The surface this binder covers mixes aromatic side chains on strands, the exposed backbone of a short helix, and loops rich in lysine and arginine. It belongs to a bacterial protein of the nuclear transport factor 2 family, and the binder is a nanobody. All structures and binding effects here are computed predictions, not laboratory measurements.

Target: MLNLIKYGIVSILILSGINVNAQHQSSKSEIEKITETLMNYIDGTANGEPDKVRKAFHPDFNLYLVTKEDSLRIWKGKDYIGGIEQGKKSNRIGRIISIDFENDAAIAKAEILVPNWRVFIDYFLLLKYEGSWKIVHKSYTWREIPK

Starting nanobody: QVQLVESGGGLVQAGGSLRLSCAASGRISSNSVIGWFRQAPGKEREIVGAISWSDGDTYYADSVRGRVTISRDYAQNTVYLQMNSLKPEDTAVYYCAAAKAGFLDVGLIAENYDYWGQGTQVTVSS

This is the structural model for those sequences.
């Protein structure tokens, strides 16, 4: 087998296949784009990457939950992101449960497992805004992990 | 910039109770998580529990669940660890720590803590 095959010249025949695959893969669906936004949030919070979290959210977003005292709590999005310190990791494991969209609007659900503690359930509203999907609202709750 | 001072340690009989205090000098930001850790002789430091300063949400390790409560007092800038039904295996140095972590689960990892107290000894005799 020729060294040209190893280092790029076999790529002429493989390049037509690779180019077709690259063009196919560069044509991302809206679901894939929404998934990227949600994964920026999931990975950004897990790995202490506030710039990824900022990229995922609209700058004016808020978070909403009901407290144990049955009161509505509203977290300003800036304060939420401001709490993420660069490089401070968590053992959280996130997965996207559902995405539903039409045109430039979407809803999504994710679960964030924190081992030995709880599962957070995140509900998102997203809008396509200035060419990218942004989270504009998060409501959330949680359940305990059974012992 | 916060300094933490633990107090309330001492000798107690098995089945007894102690309340540890963690007094903070300086501002505890709303993004802070306050953790209680312990280290028994010859063992690794382990989390006992943690509290989110802003919303009071808590985590407790399985080894102490049901026997400890963490609370905070905004006016006194203090976090408490109430320990009940103490066992000889609870004997350890107990540390208070603070992190600008924002999220309670980030505070489950000791390496994320920025400020540590000096520790207070708890000894549980049988």

Residues are numbered sequentially along each chain, without an antibody numbering scheme. Each candidate carries edits to the reference, the best nanobody so far, and is compared with it.

Q: Is Asp55Gly predicted to help or hurt?

A: It hurts badly, so the starting design remains the reference. Asp55, in CDR2, only grazes the target's Arg73 and Trp75. With glycine the nanobody docks differently, leaving this position loosely beside the target's Thr67, Lys68 and Glu69. Added loop flexibility may be responsible.

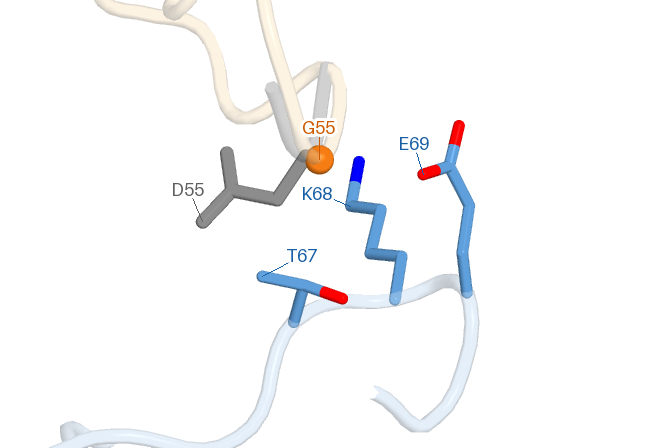
Asp55Gly near the target's Thr67, Lys68 and Glu69, designs superimposed, with the old side chain gray, the new orange and target residues blue. The close-ups each come from a single predicted structure, whose polar contacts are dashed; the text follows the consensus of the predictions, so the two can differ.

Q: Does Asp55Leu + Leu108Met make the nanobody a weaker predicted binder?

A: No, a stronger one, and it becomes the reference. Leu55 packs against the target's Arg73 and Trp75, while Met108 in CDR3 turns a glancing touch on the target's Val114 into packing on Val114 and Trp117. Better nonpolar contact plausibly outweighs the lost salt bridge from binder Asp57 to target Arg118, though neither edit can be credited alone.

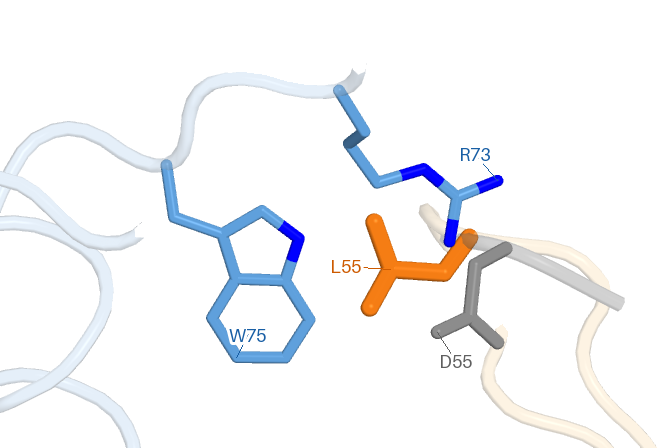
Asp55Leu beside the target's Arg73 and Trp75.

Q: So if I introduce Asn112Arg, does predicted binding go down?

A: Yes, it drops sharply. Asn112 in CDR3 packs on the target's Lys88 and makes hydrogen bonds with Lys88 and the backbone of Lys89. Arginine yields no reliable pose, perhaps because it cannot reproduce that close fit.

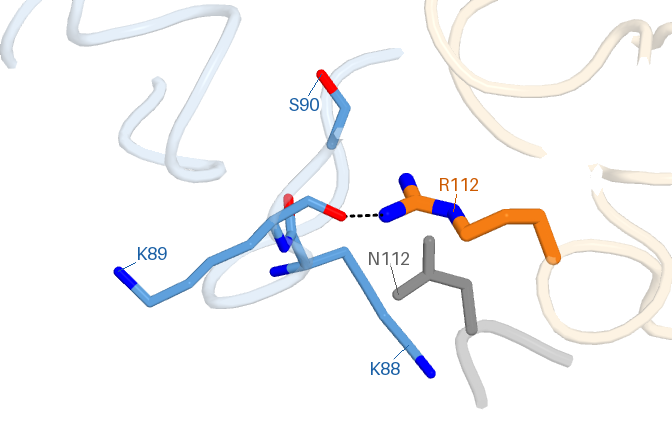
Asn112Arg with the target's Lys88, Lys89 and Ser90.

Q: Does Ala101Ser hurt the nanobody's modelled binding?

A: No, it is essentially unchanged, and the reference keeps alanine. Either residue at this CDR3 position just brushes the target's Gly83. Binder Asn31 gains packing on target Gly82, without evident benefit.

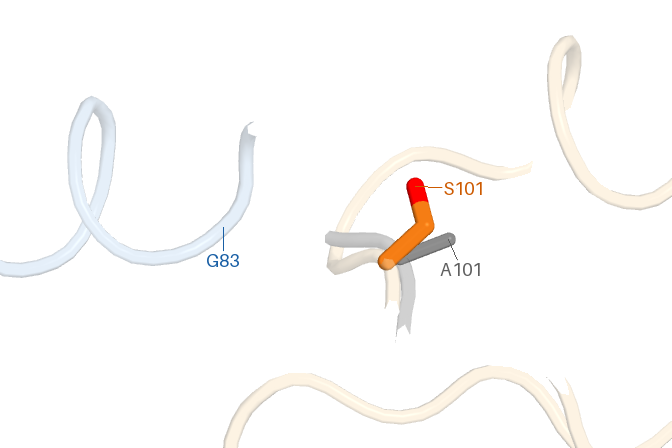
Ala101Ser beside the target's Gly83.

Q: Should we expect Tyr59Ile to help or hurt?

A: It hurts the predicted binding. Both side chains at this CDR2 position pack on the target's Trp117, but with isoleucine, binder Met108 loses its packing on target Val114. A flat ring may suit the tryptophan better than a branched chain does.

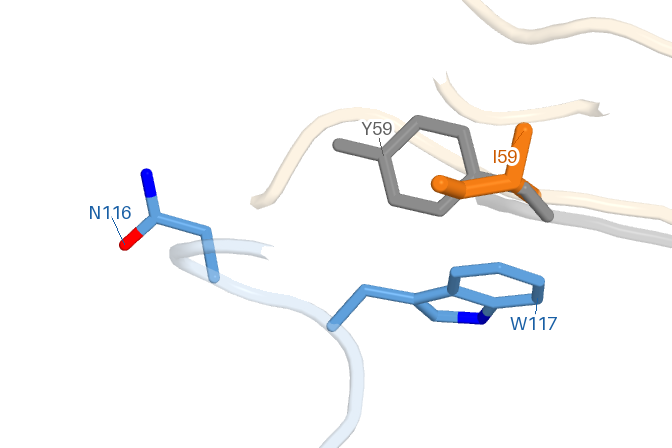
Tyr59Ile with the target's Asn116 and Trp117.

Q: Does Gly102Thr weaken predicted binding?

A: No, it strengthens it, and this candidate becomes the reference. Gly102 in CDR3 offers only a backbone hydrogen bond to the target's Gly83. Threonine keeps it, packs on the target's Trp75, Tyr80 and Gly83, and hydrogen-bonds to the backbone of Tyr80 and Gly83. Its methyl and hydroxyl seem well matched to a spot offering both rings and exposed backbone.

Elsewhere, binder Asn31 moves its hydrogen bond from the backbone of target Gly82 to that of Asp79. Binder Lys100 gains packing on target Gly83, and Asp57 recovers its salt bridge.

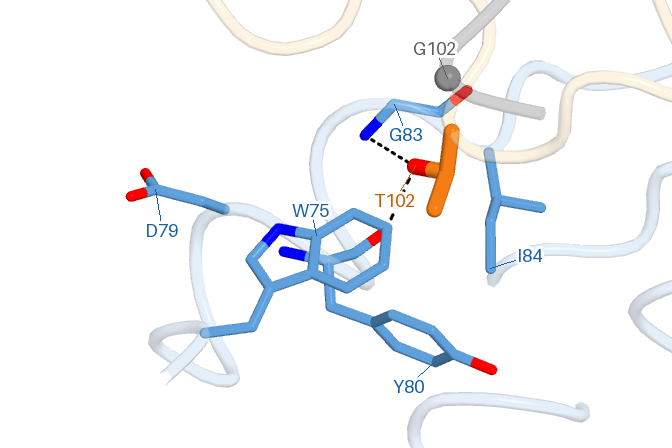
Gly102Thr among the target's Trp75, Asp79, Tyr80, Gly83 and Ile84.

Q: If I introduce Asn112His, does binding fall in the model?

A: Yes, steeply. The pose shifts, and histidine trades the target's Lys88 and Lys89 for packing on its Trp75, Phe120, Tyr140 and Trp142, plus a hydrogen bond to Tyr140. Those new contacts apparently cannot make up for the original arrangement.

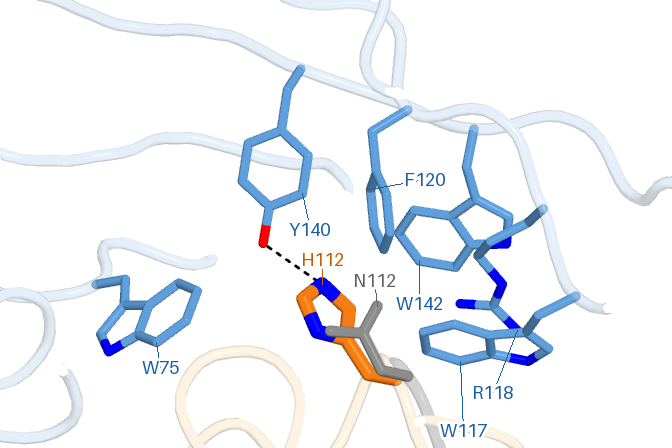
Asn112His with the target's Trp75, Phe120, Tyr140 and Trp142, designs superimposed.

Q: Is Asn112Gly expected to hurt binding?

A: Yes, it hurts predicted binding severely, and no dependable pose emerges. Glycine has neither charge nor bulk, so those alone cannot explain this position's sensitivity. The likelier common thread is losing asparagine's fit against the target's Lys88 and Lys89.

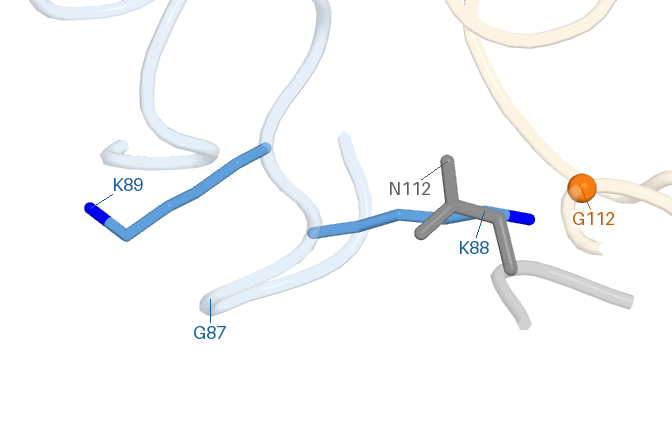
Asn112Gly with the target's Gly87, Lys88 and Lys89.

Q: Does Leu104Ala help or hurt in the prediction?

A: It hurts greatly. Leu104 in CDR3 rests on the target's Trp117, and with alanine the nanobody cannot be placed with confidence. A lone methyl probably covers too little of the ring.

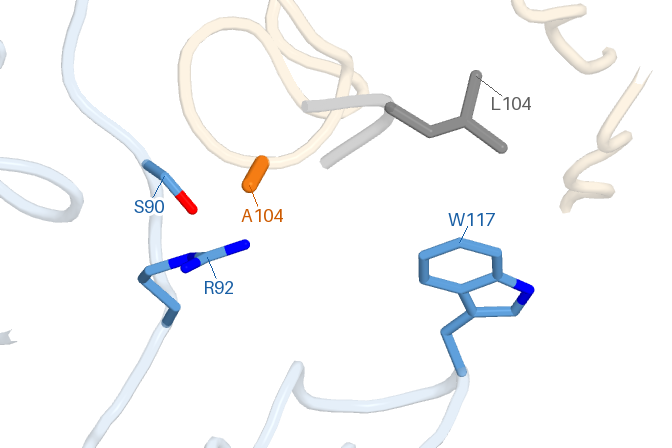
Leu104Ala with the target's Ser90, Arg92 and Trp117, designs superimposed.

Q: Does Asp57Trp + Tyr59Phe give a weaker binder in the model?

A: Yes, far weaker. These CDR2 positions give up a salt bridge to the target's Arg118 and packing on its Trp117. In a shifted pose, Trp57 lies on the target's Gly82 and Gly83, and Phe59 finds no stable partner. Either edit, or both, could be responsible.

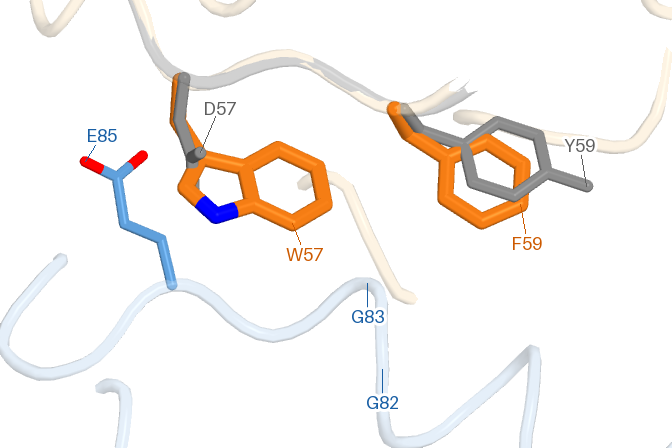
Asp57Trp + Tyr59Phe with the target's Gly82, Gly83 and Glu85, designs superimposed.

Q: So with Leu104Val, does computed binding go down?

A: Yes, it drops, though less than with alanine. Valine still packs on the target's Trp117, but binder Asn31, Lys100 and Thr102 each lose a contact with the target's helix, at Asp79, Gly83 and Tyr80 respectively. Leucine's longer reach may help seat the whole loop.

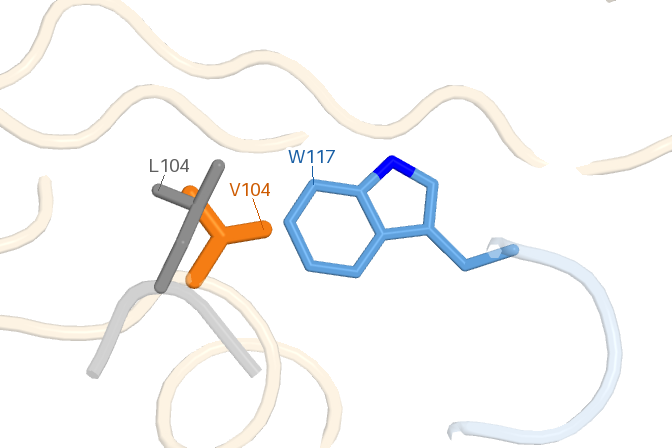
Leu104Val beside the target's Trp117.

Q: Does Phe103Tyr + Asn112Glu hurt predicted binding?

A: Yes, severely, leaving no trustworthy pose. Phe103 in CDR3 nestles among the target's Thr45, Tyr80, Ile84 and Arg92, where an added hydroxyl might not fit. But losing Asn112 and its hold on the target's lysine loop could account for the result by itself.

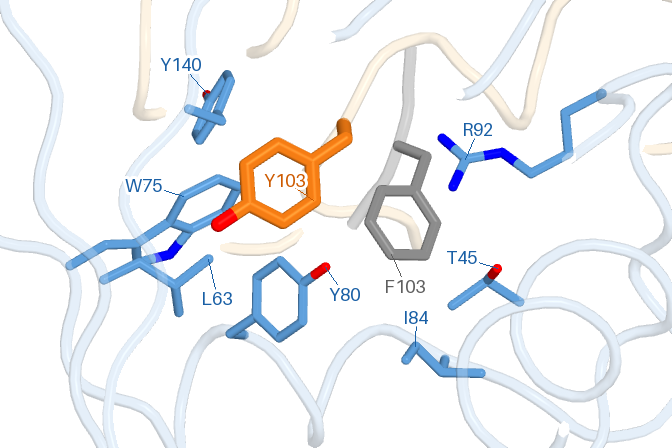
Phe103Tyr among the target's Thr45, Tyr80, Ile84 and Arg92, designs superimposed.

Q: Is Leu55Phe predicted to help or hurt?

A: Neither, so leucine stays. Phenylalanine packs on the same target residues, Arg73 and Trp75, while binder Asp57 switches its salt bridge from target Arg118 to Arg73. This spot seems to accept a ring without rewarding it.

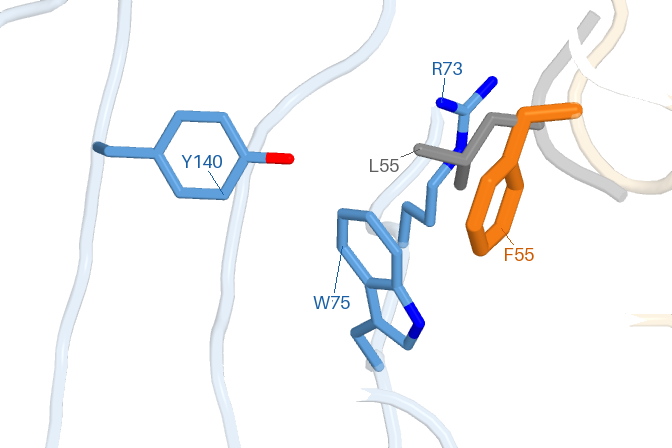
Leu55Phe with the target's Arg73, Trp75 and Tyr140.

Q: Does Ser54Phe + Leu104Phe make for a weaker modelled binder?

A: Yes, much weaker. In CDR2, Ser54 hardly reaches the target's Arg73, whereas Phe54 makes a backbone hydrogen bond to it and packs on Arg73 and Trp75. Phe104 still meets the target's Trp117. Binder Arg72 now approaches target Arg73, a possible repulsion, but the contacts do not clearly explain so large a loss.

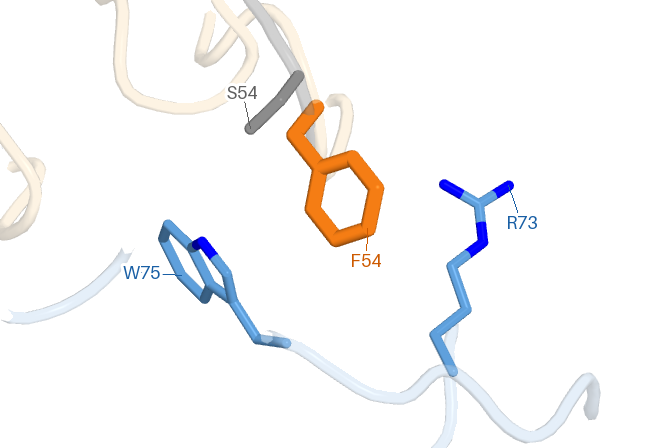
Ser54Phe beside the target's Arg73 and Trp75.

Q: If I introduce Thr58Tyr + Asp105Ile, does predicted binding decline?

A: Yes, it plunges. Position 58 in CDR2 only skims the target's Trp117 and Arg118 either way. Asp105 in CDR3 hydrogen-bonds to the target's Ser90, forms a salt bridge with Arg92 and packs on Val114. Isoleucine touches all three but can make neither polar link, and binder Met108 slips off Val114. The lost polar links are the likelier cause, though the edits are not separated.

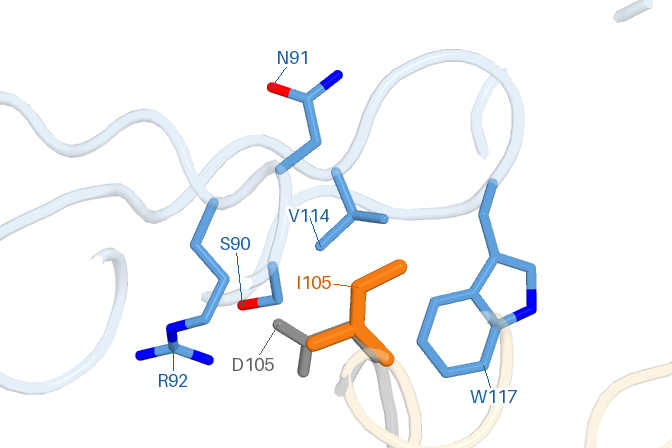
Asp105Ile with the target's Ser90, Arg92 and Val114.

Q: Does Thr102Phe hurt binding in the model?

A: Yes, it hurts. Phenylalanine retains the packing on the target's Trp75, Tyr80 and Gly83 and the backbone-to-backbone bond, but loses threonine's other hydrogen bonds to Tyr80 and Gly83. Binder Lys100 also stops packing on Gly83. This suggests the hydroxyl matters as well as filling the space.

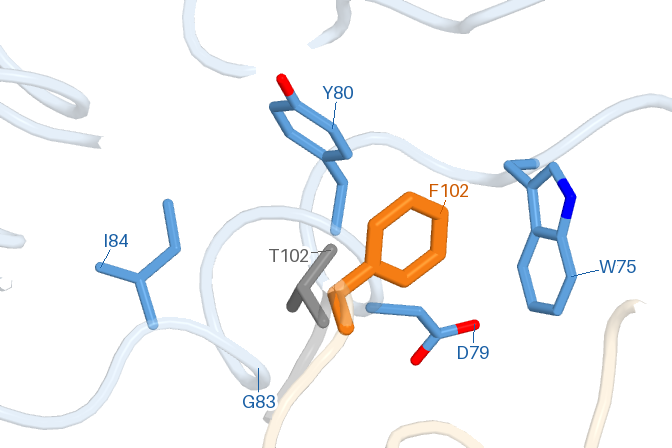
Thr102Phe among the target's Trp75, Tyr80 and Gly83.

Q: Is Leu55Ile + Met108Trp expected to help or hurt?

A: It hurts predicted binding heavily, and the pose becomes uncertain. Leu55 packs on the target's Arg73 and Trp75, and Met108 on its Val114 and Trp117. Isoleucine's branching near the backbone or tryptophan's bulk could spoil those fits, but the pair cannot tell us which.

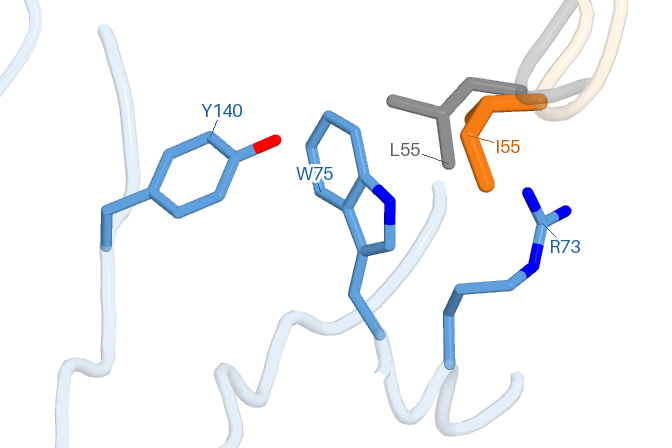
Leu55Ile with the target's Arg73, Trp75 and Tyr140, designs superimposed.

The best design overall is Asp55Leu + Gly102Thr + Leu108Met. It has a confidently modelled interface and is predicted to bind far better than the starting nanobody.

Final nanobody: QVQLVESGGGLVQAGGSLRLSCAASGRISSNSVIGWFRQAPGKEREIVGAISWSLGDTYYADSVRGRVTISRDYAQNTVYLQMNSLKPEDTAVYYCAAAKATFLDVGMIAENYDYWGQGTQVTVSS

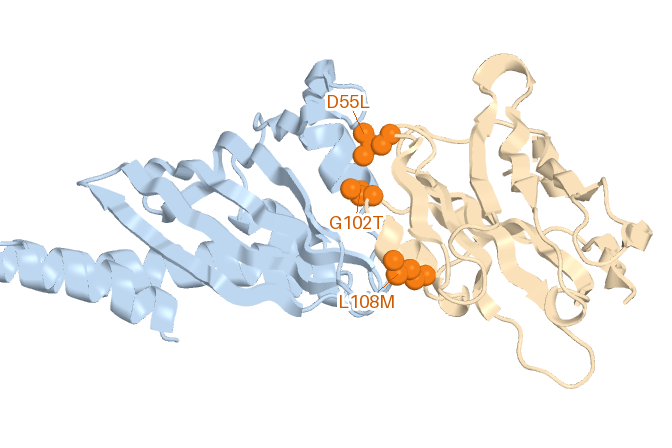
The final complex, target pale blue and binder pale orange, with side chains that differ from the start as orange spheres.

The predictions favor a binder whose CDR3 matches this surface closely. At binder position 102 they favor threonine, small enough to sit against the target's helix and able to hydrogen-bond to its backbone. Beside it, Phe103 packs among the target's Thr45, Tyr80 and Ile84. The target's Trp117 is best served by broad, largely nonpolar contact from binder Leu104, Tyr59 and Met108, while its Arg73 and Trp75 accept leucine or phenylalanine at binder position 55.

The target's basic loop appears to want specific polar partners: binder Asn112 against Lys88 and Lys89, and probably Asp105 against Ser90 and Arg92. The predictions argue against replacing Asn112, shrinking Leu104, or putting glycine at 55, isoleucine at 59 or phenylalanine at 102. They also caution against adding bulk just to gain contacts, since a side chain can touch more of this target in a design that fares worse.